Engineer: This site mixes greasy side chains with polar ones and with charges of both signs, so a binder has to cover the first while accommodating the rest. The target is a ribbon-helix-helix CopG domain-containing protein from Geminocystaceae.

Target sequence: MKKKLFTPIYDENKVRFNLSIDPRLKQKLEELKAKNDISISERVEALYRQHQKIIEGIEVPQSLFLRRKGQRGVGMYSENQQVRVTCGIHITPSAKKFLELSAKQKGTDCSKLIELALKQIYD

Starting minibinder: SPEREEREIRDAARVIFGYLRGGGDRETGRAILSNVYPPERAERIWRRVEEAEARAAAEEEEQ

This is the structural model for those sequences.
Amino acid sequence: MKKKLFTPIYDENKVRFNLSIDPRLKQKLEELKAKNDISISERVEALYRQHQKIIEGIEVPQSLFLRRKGQRGVGMYSENQQVRVTCGIHITPSAKKFLELSAKQKGTDCSKLIELALKQIYD
Amino acid sequence: SPEREEREIRDAARVIFGYLRGGGDRETGRAILSNVYPPERAERIWRRVEEAEARAAAEEEEQ
């Protein structure tokens, strides 16, 4: 009898997916890619295939304040705007759907969920 | 459209089934659906997940 495999791999063509994440996290992931030849795409795919428990356990701090109302109406916004960078990746539709559903369940967006999870694993 | 709704139900069920097969918590998988979809659709999706589980179990018995 074969050993039980981790999450079944569907035969899926990958689709393009754009992340908006903390530039320092992107730099860390690029450093890891250079070190062990595992791309950012592969690490995001693994959140579905290998790190579902981390996604399940992510606590999203005050998701209602992640997007500031009236962007100039709160002094903190004008003083501490953090630029996010776009990171284009390719992942399976199943991984994308899982991350989107999980983000909705937690009241956040997909990029923020992925950022929090990757920081927990690789930061 | 009915075709788009059926595709959505099938796709969501496939994803939750994969989550459970990977060791995901069953209560959490169901909660994901109930927080994202209207109750009737969440229930239809969950039924489809249960059908996939039954098919997988039957296949394992044949081997």
């Amino acid at each position: 009898m074969k050993k039980k495999l981790f999450t079944p791999i569907y035969d899926e063509n990958k689709v393009r997916f754009n992340l908006s994440i903390d530039p320092r996290l992107k730099q860390k992931l690029e450093e890891l890619k250079a070190k062990n030849d595992i791309s950012i795409s592969e690490r995001v795919e693994a959140l579905y295939r290998q790190h579902q428990k981390i996604i399940e356990g992510i606590e999203v701090p005050q998701s209602l304040f992640l997007r500031r109302k009236g962007q100039r109406g709160v002094g903190m916004y004008s003083e501490n705007q953090q630029v996010r960078v776009t990171c284009g990746i390719h992942i399976t539709p199943s991984a994308k759907k899982f991350l989107e559903l999980s983000a909705k369940q937690k009241g956040t967006d997909c990029s923020k969920l992925i950022e929090l999870a990757l920081k927990q694993i690789y930061d | 459209s009915p075709e788009r709704e059926e595709r959505e139900i099938r796709d969501a069920a496939r994803v939750i089934f994969g989550y459970l097969r990977g060791g995901g918590d069953r209560e959490t998988g169901r909660a994901i659906l109930s927080n994202v979809y209207p109750p009737e659709r969440a229930e239809r999706i969950w039924r489809r997940v249960e059908e996939a589980e039954a098919r997988a179990a039957a296949e394992e018995e044949e081997q």

Analyst: Every structure and outcome here is a computed prediction, with no assay behind it. At the start, the binder's first helix sets Glu8 against target Lys97, Arg14 against target Tyr10 and Glu12, and Val15 and Tyr19 against target Phe98. Binder Ile32, Val36 and Tyr37 cover target Leu101. Each variant is made from the best design so far, the incumbent, and compared with it.

Engineer: What do R14E in the first helix and A31K in the second do?

Analyst: They are expected to hurt. The variant has no reliable placement on the target, so its contacts are unknown. It gives up the arginine that pairs with target Glu12 and adds a long side chain near target Gln105, and either could be responsible.

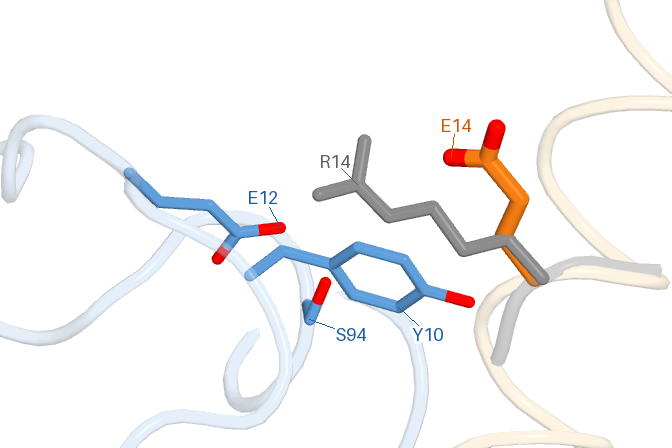
R14E is shown near target Tyr10, Glu12 and Ser94, with the old side chain gray, the new one orange and target residues blue. Dashes in these pictures mark polar contacts in a single prediction; the text counts only contacts that most of the models share.

Engineer: And T28N with N35K, both in the second helix?

Analyst: That variant is predicted to bind far better and becomes the incumbent. Binder Asn28 still rests against target Glu56 but lacks the threonine's hydrogen bond, while Lys35 lies against target Gln105 as the asparagine did. These contacts don't explain so large a gain, and neither substitution can be credited alone.

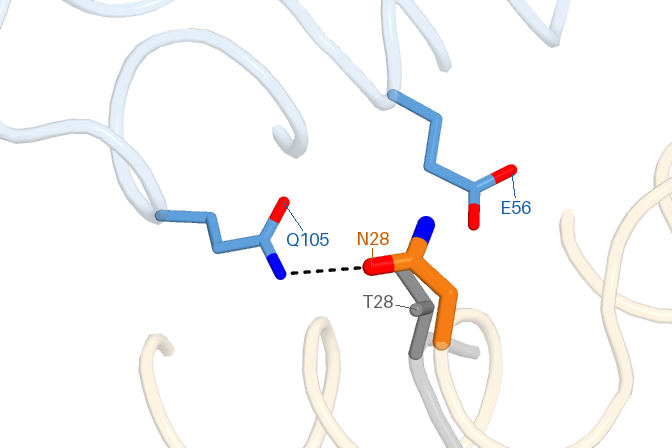
T28N is shown with target Glu56 and Gln105.

Engineer: How about I32V and V36I in that same helix?

Analyst: They are predicted to impair binding severely, and no dependable complex emerges. In the incumbent, both positions contact target Leu101 and Gln105. Removing a carbon from one and adding it to the other preserves hydrophobicity, so I infer that shape matters on this patch.

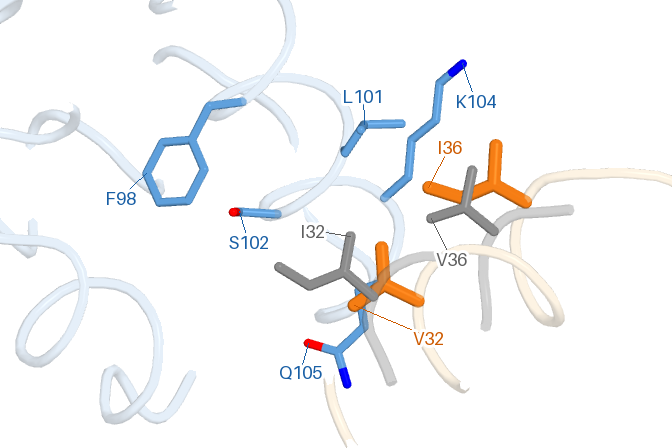
V36I and I32V appear beside target Phe98, Leu101, Lys104 and Gln105.

Engineer: What about G22N in the first helix, with N28L?

Analyst: This variant scores below the incumbent. Binder Asn22 makes a backbone hydrogen bond with target Gln52, which the glycine only grazed, and Leu28 stays against target Glu56. Elsewhere, binder Arg14 and Phe17 reach target Phe6, while binder Val36 leaves target Gln105. The added contacts bring no net benefit, and the cause of the decline is unclear.

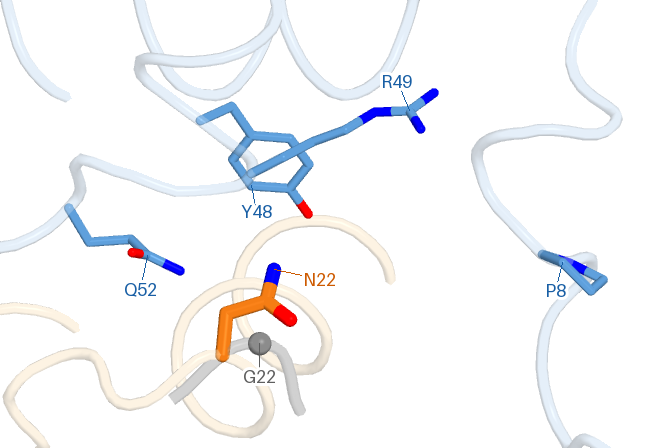
G22N is drawn with target Pro8, Tyr48, Arg49 and Gln52.

Engineer: Take G18S in the first helix and D25E in the following loop.

Analyst: Together they are expected to hurt badly. Binder Ser18 presses on target Tyr48 and hydrogen-bonds to it, where glycine hardly made contact, and Glu25 brings its acidic side chain against target Glu56. The binder shifts, and its Val15 loses a backbone hydrogen bond with target Tyr48. Crowding and charge repulsion are both plausible causes.

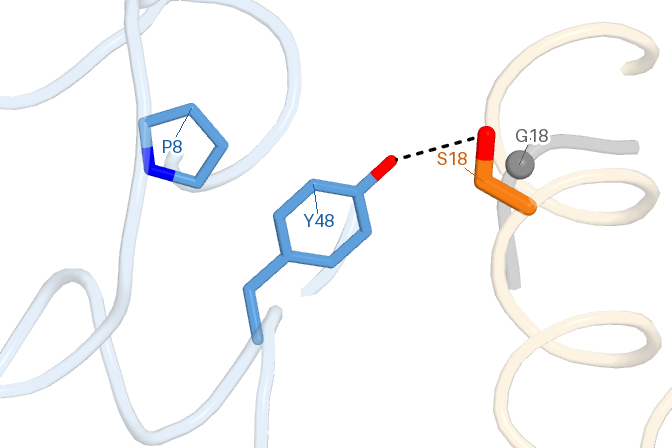
G18S is shown beside target Pro8 and Tyr48.

Engineer: How do R14I and V36I fare?

Analyst: The pair is predicted to be very damaging. Binder position 14 trades target Tyr10 and the Glu12 salt bridge for contact with Phe6. Binder Ile36 keeps target Leu101 and Lys104 but loses Gln105, and the binder moves. Both variants carrying V36I fall far behind, which casts suspicion on it without isolating it.

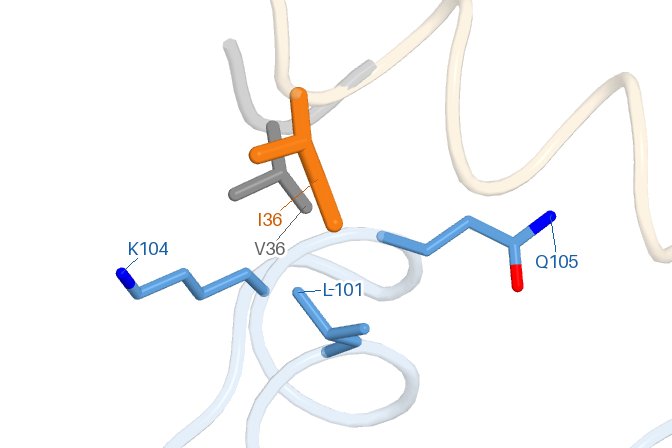
V36I is shown with target Leu101, Lys104 and Gln105.

Engineer: What happens with two serines, D25S and A31S?

Analyst: They are predicted to improve binding, and both join Asn28 and Lys35 in the incumbent. Binder Asp25 held a negative charge near target Glu56, whereas Ser25 offers that residue backbone and side-chain hydrogen bonds. Binder Ser31 hydrogen-bonds to target Gln105, which alanine only brushed, although Val36 loses its contact there. Relief of repulsion, the new bonds, or both may account for the gain.

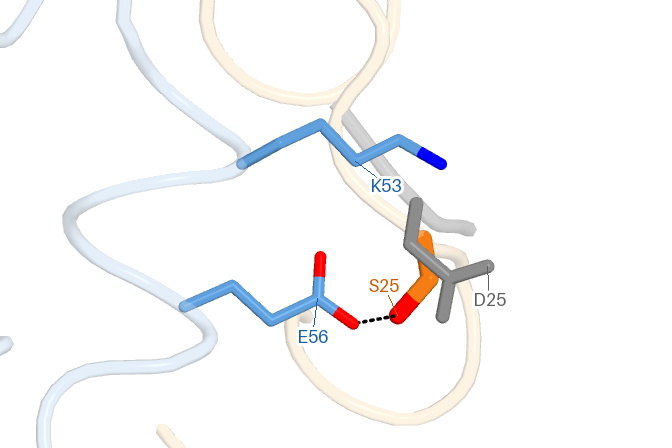
D25S appears next to target Lys53 and Glu56.

Engineer: And E8D with F17A, in the first helix?

Analyst: These are predicted to be tolerated, with no gain, so the incumbent stays. The shorter Asp8 keeps the salt bridge to target Lys97. Binder Phe17 only skimmed target Tyr10 and Ala17 has no steady contact, suggesting that the ring contributes little.

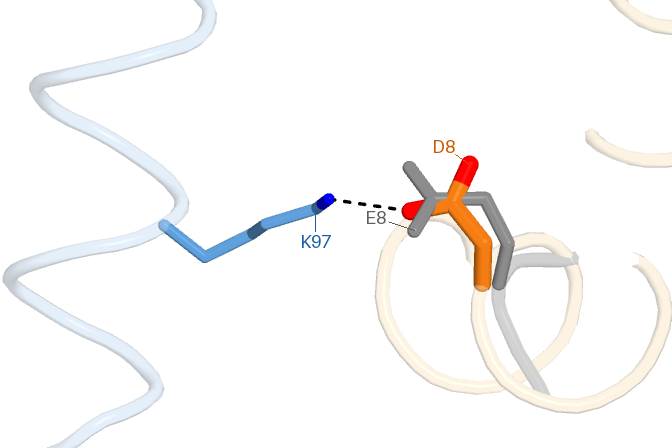
E8D is shown with target Lys97.

Engineer: Suppose two positions revert, through S25D and N28T.

Analyst: That variant is predicted to bind far worse. Binder Asp25 again puts like charge beside target Glu56, in place of the serine's hydrogen bonds. Binder Thr28 regains its bond to target Glu56 but lacks the one Asn28 now makes to target Gln105. This supports the incumbent's pair of residues without separating their effects.

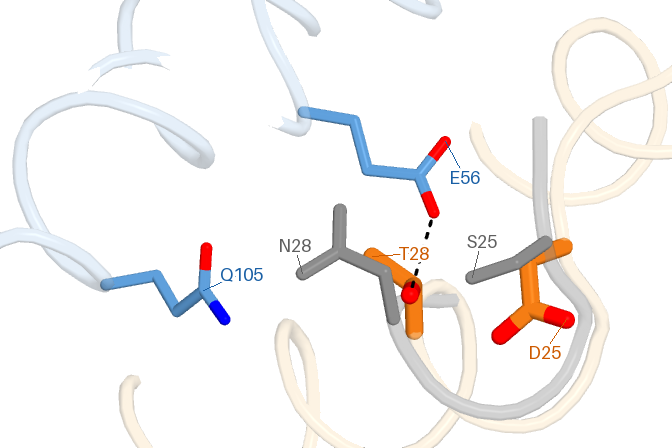
N28T and S25D are drawn with target Glu56 and Gln105.

Engineer: What of D11E in the first helix, with S25A?

Analyst: It scores level with the incumbent and isn't kept. Either acid at binder position 11 scarcely reaches target Lys97. Binder Ala25 gives up the hydrogen bonds to target Glu56 at no evident cost, so avoiding a negative charge here probably matters more than supplying a hydroxyl.

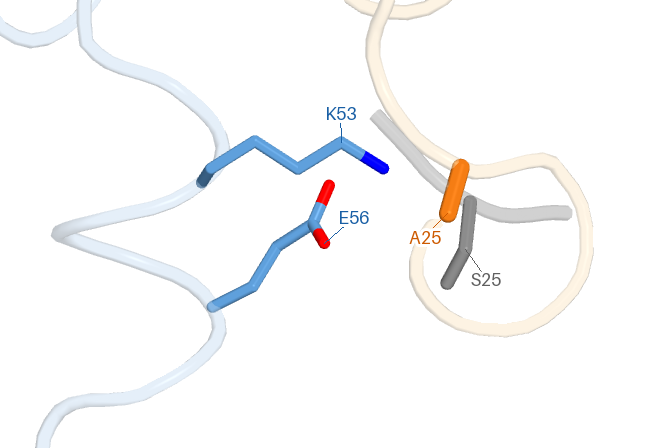
S25A is shown near target Lys53 and Glu56.

Engineer: How does the first helix take Y19D and G22S?

Analyst: They are predicted to impair binding greatly. Binder Tyr19 lay against target Gln52 and Phe98 and hydrogen-bonded to Glu56. The binder now docks differently, with Asp19 forming a salt bridge to target Lys97 and Ser22 making no lasting contact. A carboxylate probably suits the tyrosine's old place poorly, between an aromatic ring and another acid.

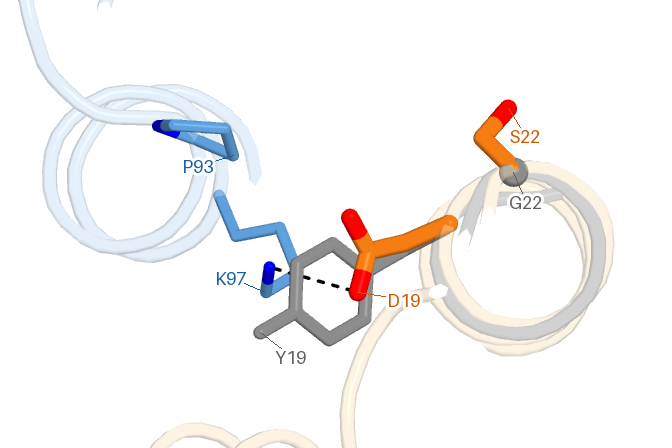
Y19D and G22S appear with target Pro93 and Lys97, with the old binder laid onto the new pose.

Engineer: And R21Q with G24R, where that helix runs into the loop?

Analyst: This variant scores far below the incumbent, with no trustworthy docking to interpret. Binder Arg21 had only glancing contact with target Leu5, as did Gly24 with target Gln52 and Glu56. Glycine permits turns that other residues resist, so the loop may need it, but that is conjecture.

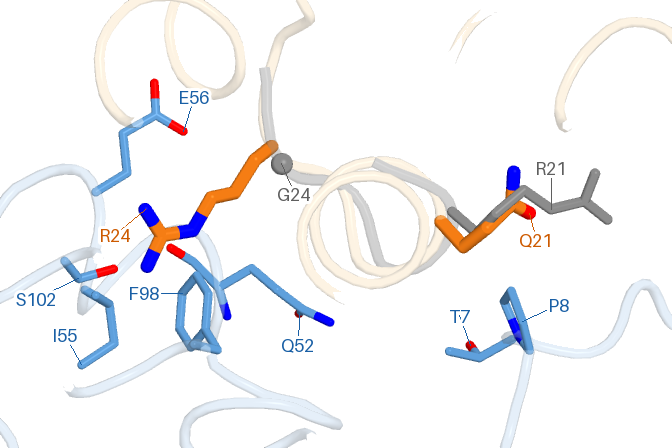
G24R and R21Q are laid onto the earlier design's pose, near target residues including Pro8, Gln52, Ile55 and Glu56.

Engineer: What about Y19N, with E60R in the third helix?

Analyst: Predicted binding is about unchanged, and neither is carried forward. Binder Asn19 still meets target Gln52 and Phe98, without the hydrogen bond to Glu56. Binder position 60 has no steady contact either way. Apparently a smaller, neutral residue can stand in for the aromatic ring.

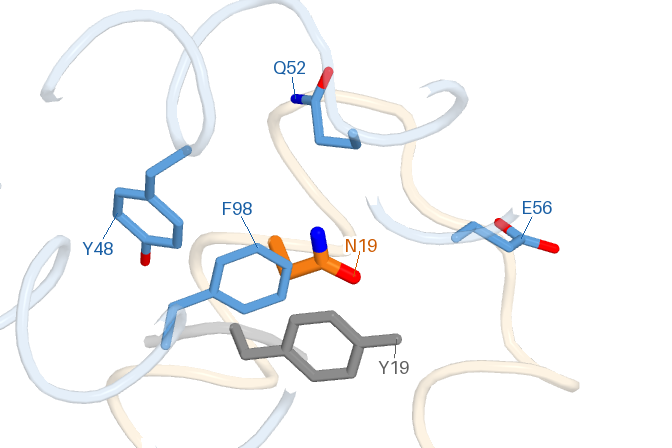
Y19N is shown among target Tyr48, Gln52, Glu56 and Phe98.

Engineer: What does R14E do when paired with R21I?

Analyst: The pair is predicted to be tolerated, leaving the incumbent in place. Binder Glu14 loses the arginine's contacts with target Tyr10 and Glu12 and just grazes Tyr48, while Ile21 makes no stable contact. The salt bridge thus looks dispensable. The earlier loss with R14E may reflect A31K, or the different design it was made in.

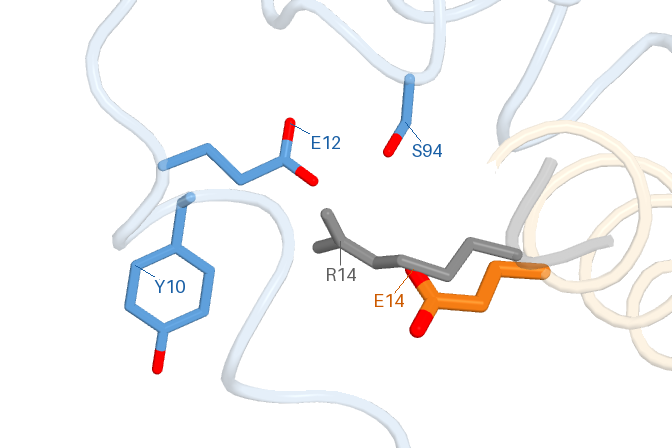
R14E is drawn beside target Tyr10, Glu12 and Ser94.

Engineer: And E8D with A54R, in the third helix?

Analyst: They are expected neither to help nor to hurt, and aren't adopted. Binder Asp8 again pairs with target Lys97, so either acid seems to serve. Neither alanine nor arginine at binder position 54 engages the target steadily.

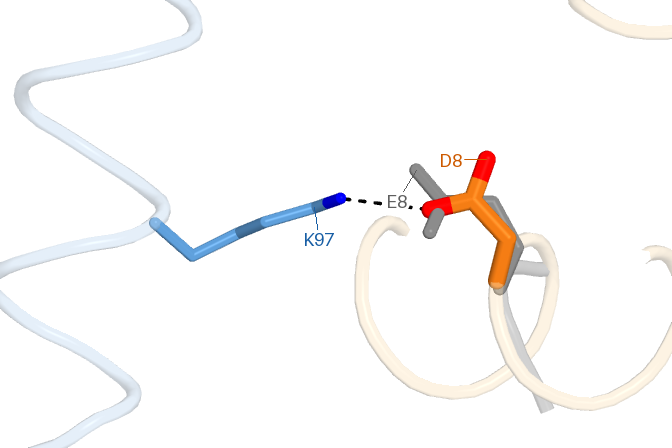
E8D appears beside target Lys97.

Engineer: What if E8D comes with Y19W?

Analyst: The variant scores about the same as the incumbent, which stays. Binder Trp19 spreads over target Tyr48, Gln52, Ile55, Glu56 and Phe98, but lacks the tyrosine's hydrogen bond. The binder shifts, and its Asp8 loses target Lys97. Broader packing may offset those losses, or none of these changes may matter much.

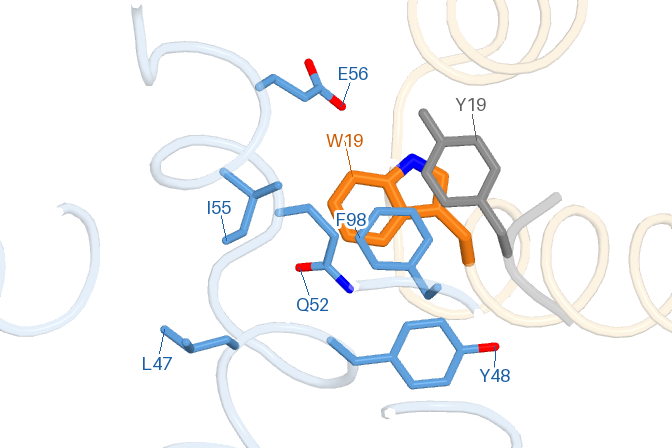
Y19W is shown with target Tyr48, Gln52, Ile55, Glu56 and Phe98.

Engineer: How about A12E and R14Q in the first helix?

Analyst: They are predicted to be neutral and are left behind. Binder Glu12, like the alanine, only brushes target Lys97. Binder Gln14 exchanges target Tyr10 and Glu12 for faint contact with Ile9 and Tyr48, and binder Glu8 loses its salt bridge too. Neither ion pair appears essential.

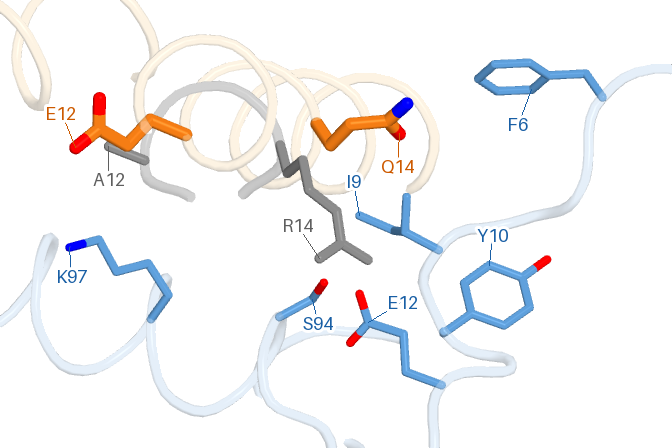
R14Q and A12E are drawn with target residues including Ile9, Tyr10, Glu12 and Lys97.

Engineer: What follows from N28D and V36L in the second helix?

Analyst: This variant is predicted to bind much worse, and it sits differently on the target. Binder Asp28 loses the asparagine's contacts with target Glu56 and Gln105. Binder Leu36 keeps target Leu101 but meets Glu100 in place of Lys104. Repulsion from target Glu56 could be the cause, as could a poor fit of the larger leucine.

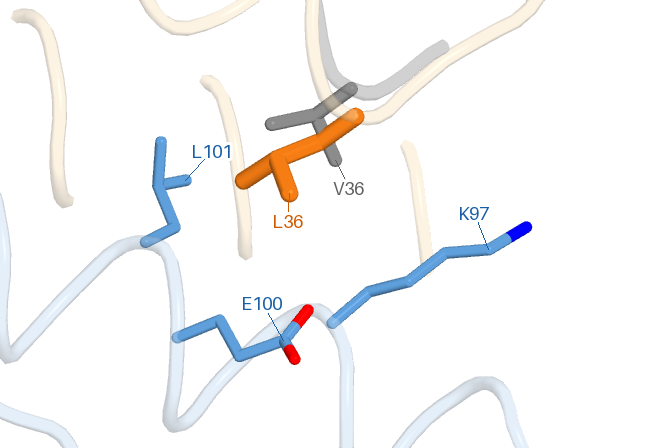
V36L is shown with target Lys97, Glu100 and Leu101, with the old binder superimposed on the new pose.

Engineer: And V15I with Y19L in the first helix?

Analyst: They are expected to hurt. Binder Ile15 keeps target Ser94, Lys97 and Phe98 and adds Leu101, but the binder shifts and the backbone hydrogen bond with target Tyr48 disappears. Binder Leu19 retains target Gln52 and Phe98 without bonding to Glu56. Since asparagine and tryptophan are tolerated without that bond, I suspect the extra bulk at position 15, though it isn't isolated.

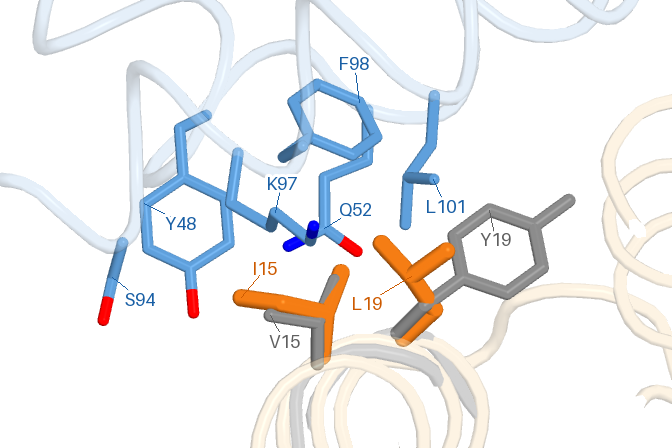
V15I and Y19L appear with target Tyr48, Gln52, Phe98 and Leu101, with the old binder laid onto the new pose.

Engineer: Which design comes out best overall?

Analyst: The one carrying D25S, T28N, A31S and N35K. It is predicted to bind far better than the starting design, and its interface is modelled with confidence.

Final sequence: SPEREEREIRDAARVIFGYLRGGGSRENGRSILSKVYPPERAERIWRRVEEAEARAAAEEEEQ

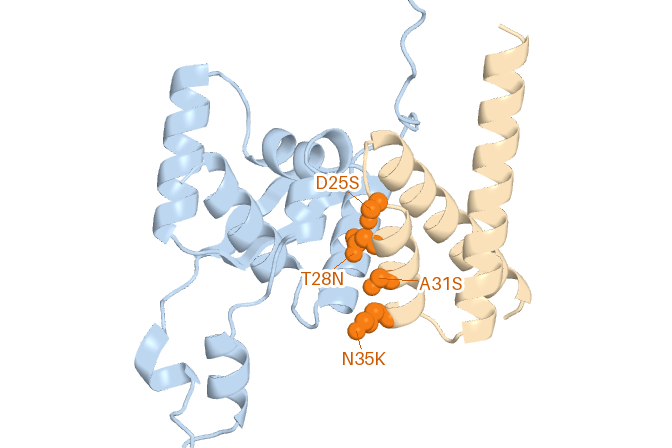
The whole final complex is shown with the target pale blue, the binder pale orange and the side chains that differ from the start as orange spheres.

Engineer: So what does this target want from a binder?

Analyst: The predictions favor a closely fitted hydrophobic center, with binder Val15, Ile32, Val36 and Tyr37 over target Phe98 and Leu101. Around target Glu56 and Gln105, they favor compact, uncharged binder residues: serine or alanine at 25, asparagine at 28 and serine at 31, accompanied by Lys35. Binder position 19 accepts tyrosine, asparagine or tryptophan, and the salt bridges from binder Glu8 and Arg14 appear optional.

They disfavor acids at binder positions 19, 25 and 28, all near target Glu56. Variants that resize binder Val15, Ile32 or Val36, or replace Gly18, Gly22 or Gly24, are also predicted to bind worse, sometimes despite new hydrogen bonds. Because the substitutions come in pairs, these preferences for individual positions remain inferences. Overall, the predictions favor preserving the shape of the hydrophobic center and keeping negative charge away from target Glu56.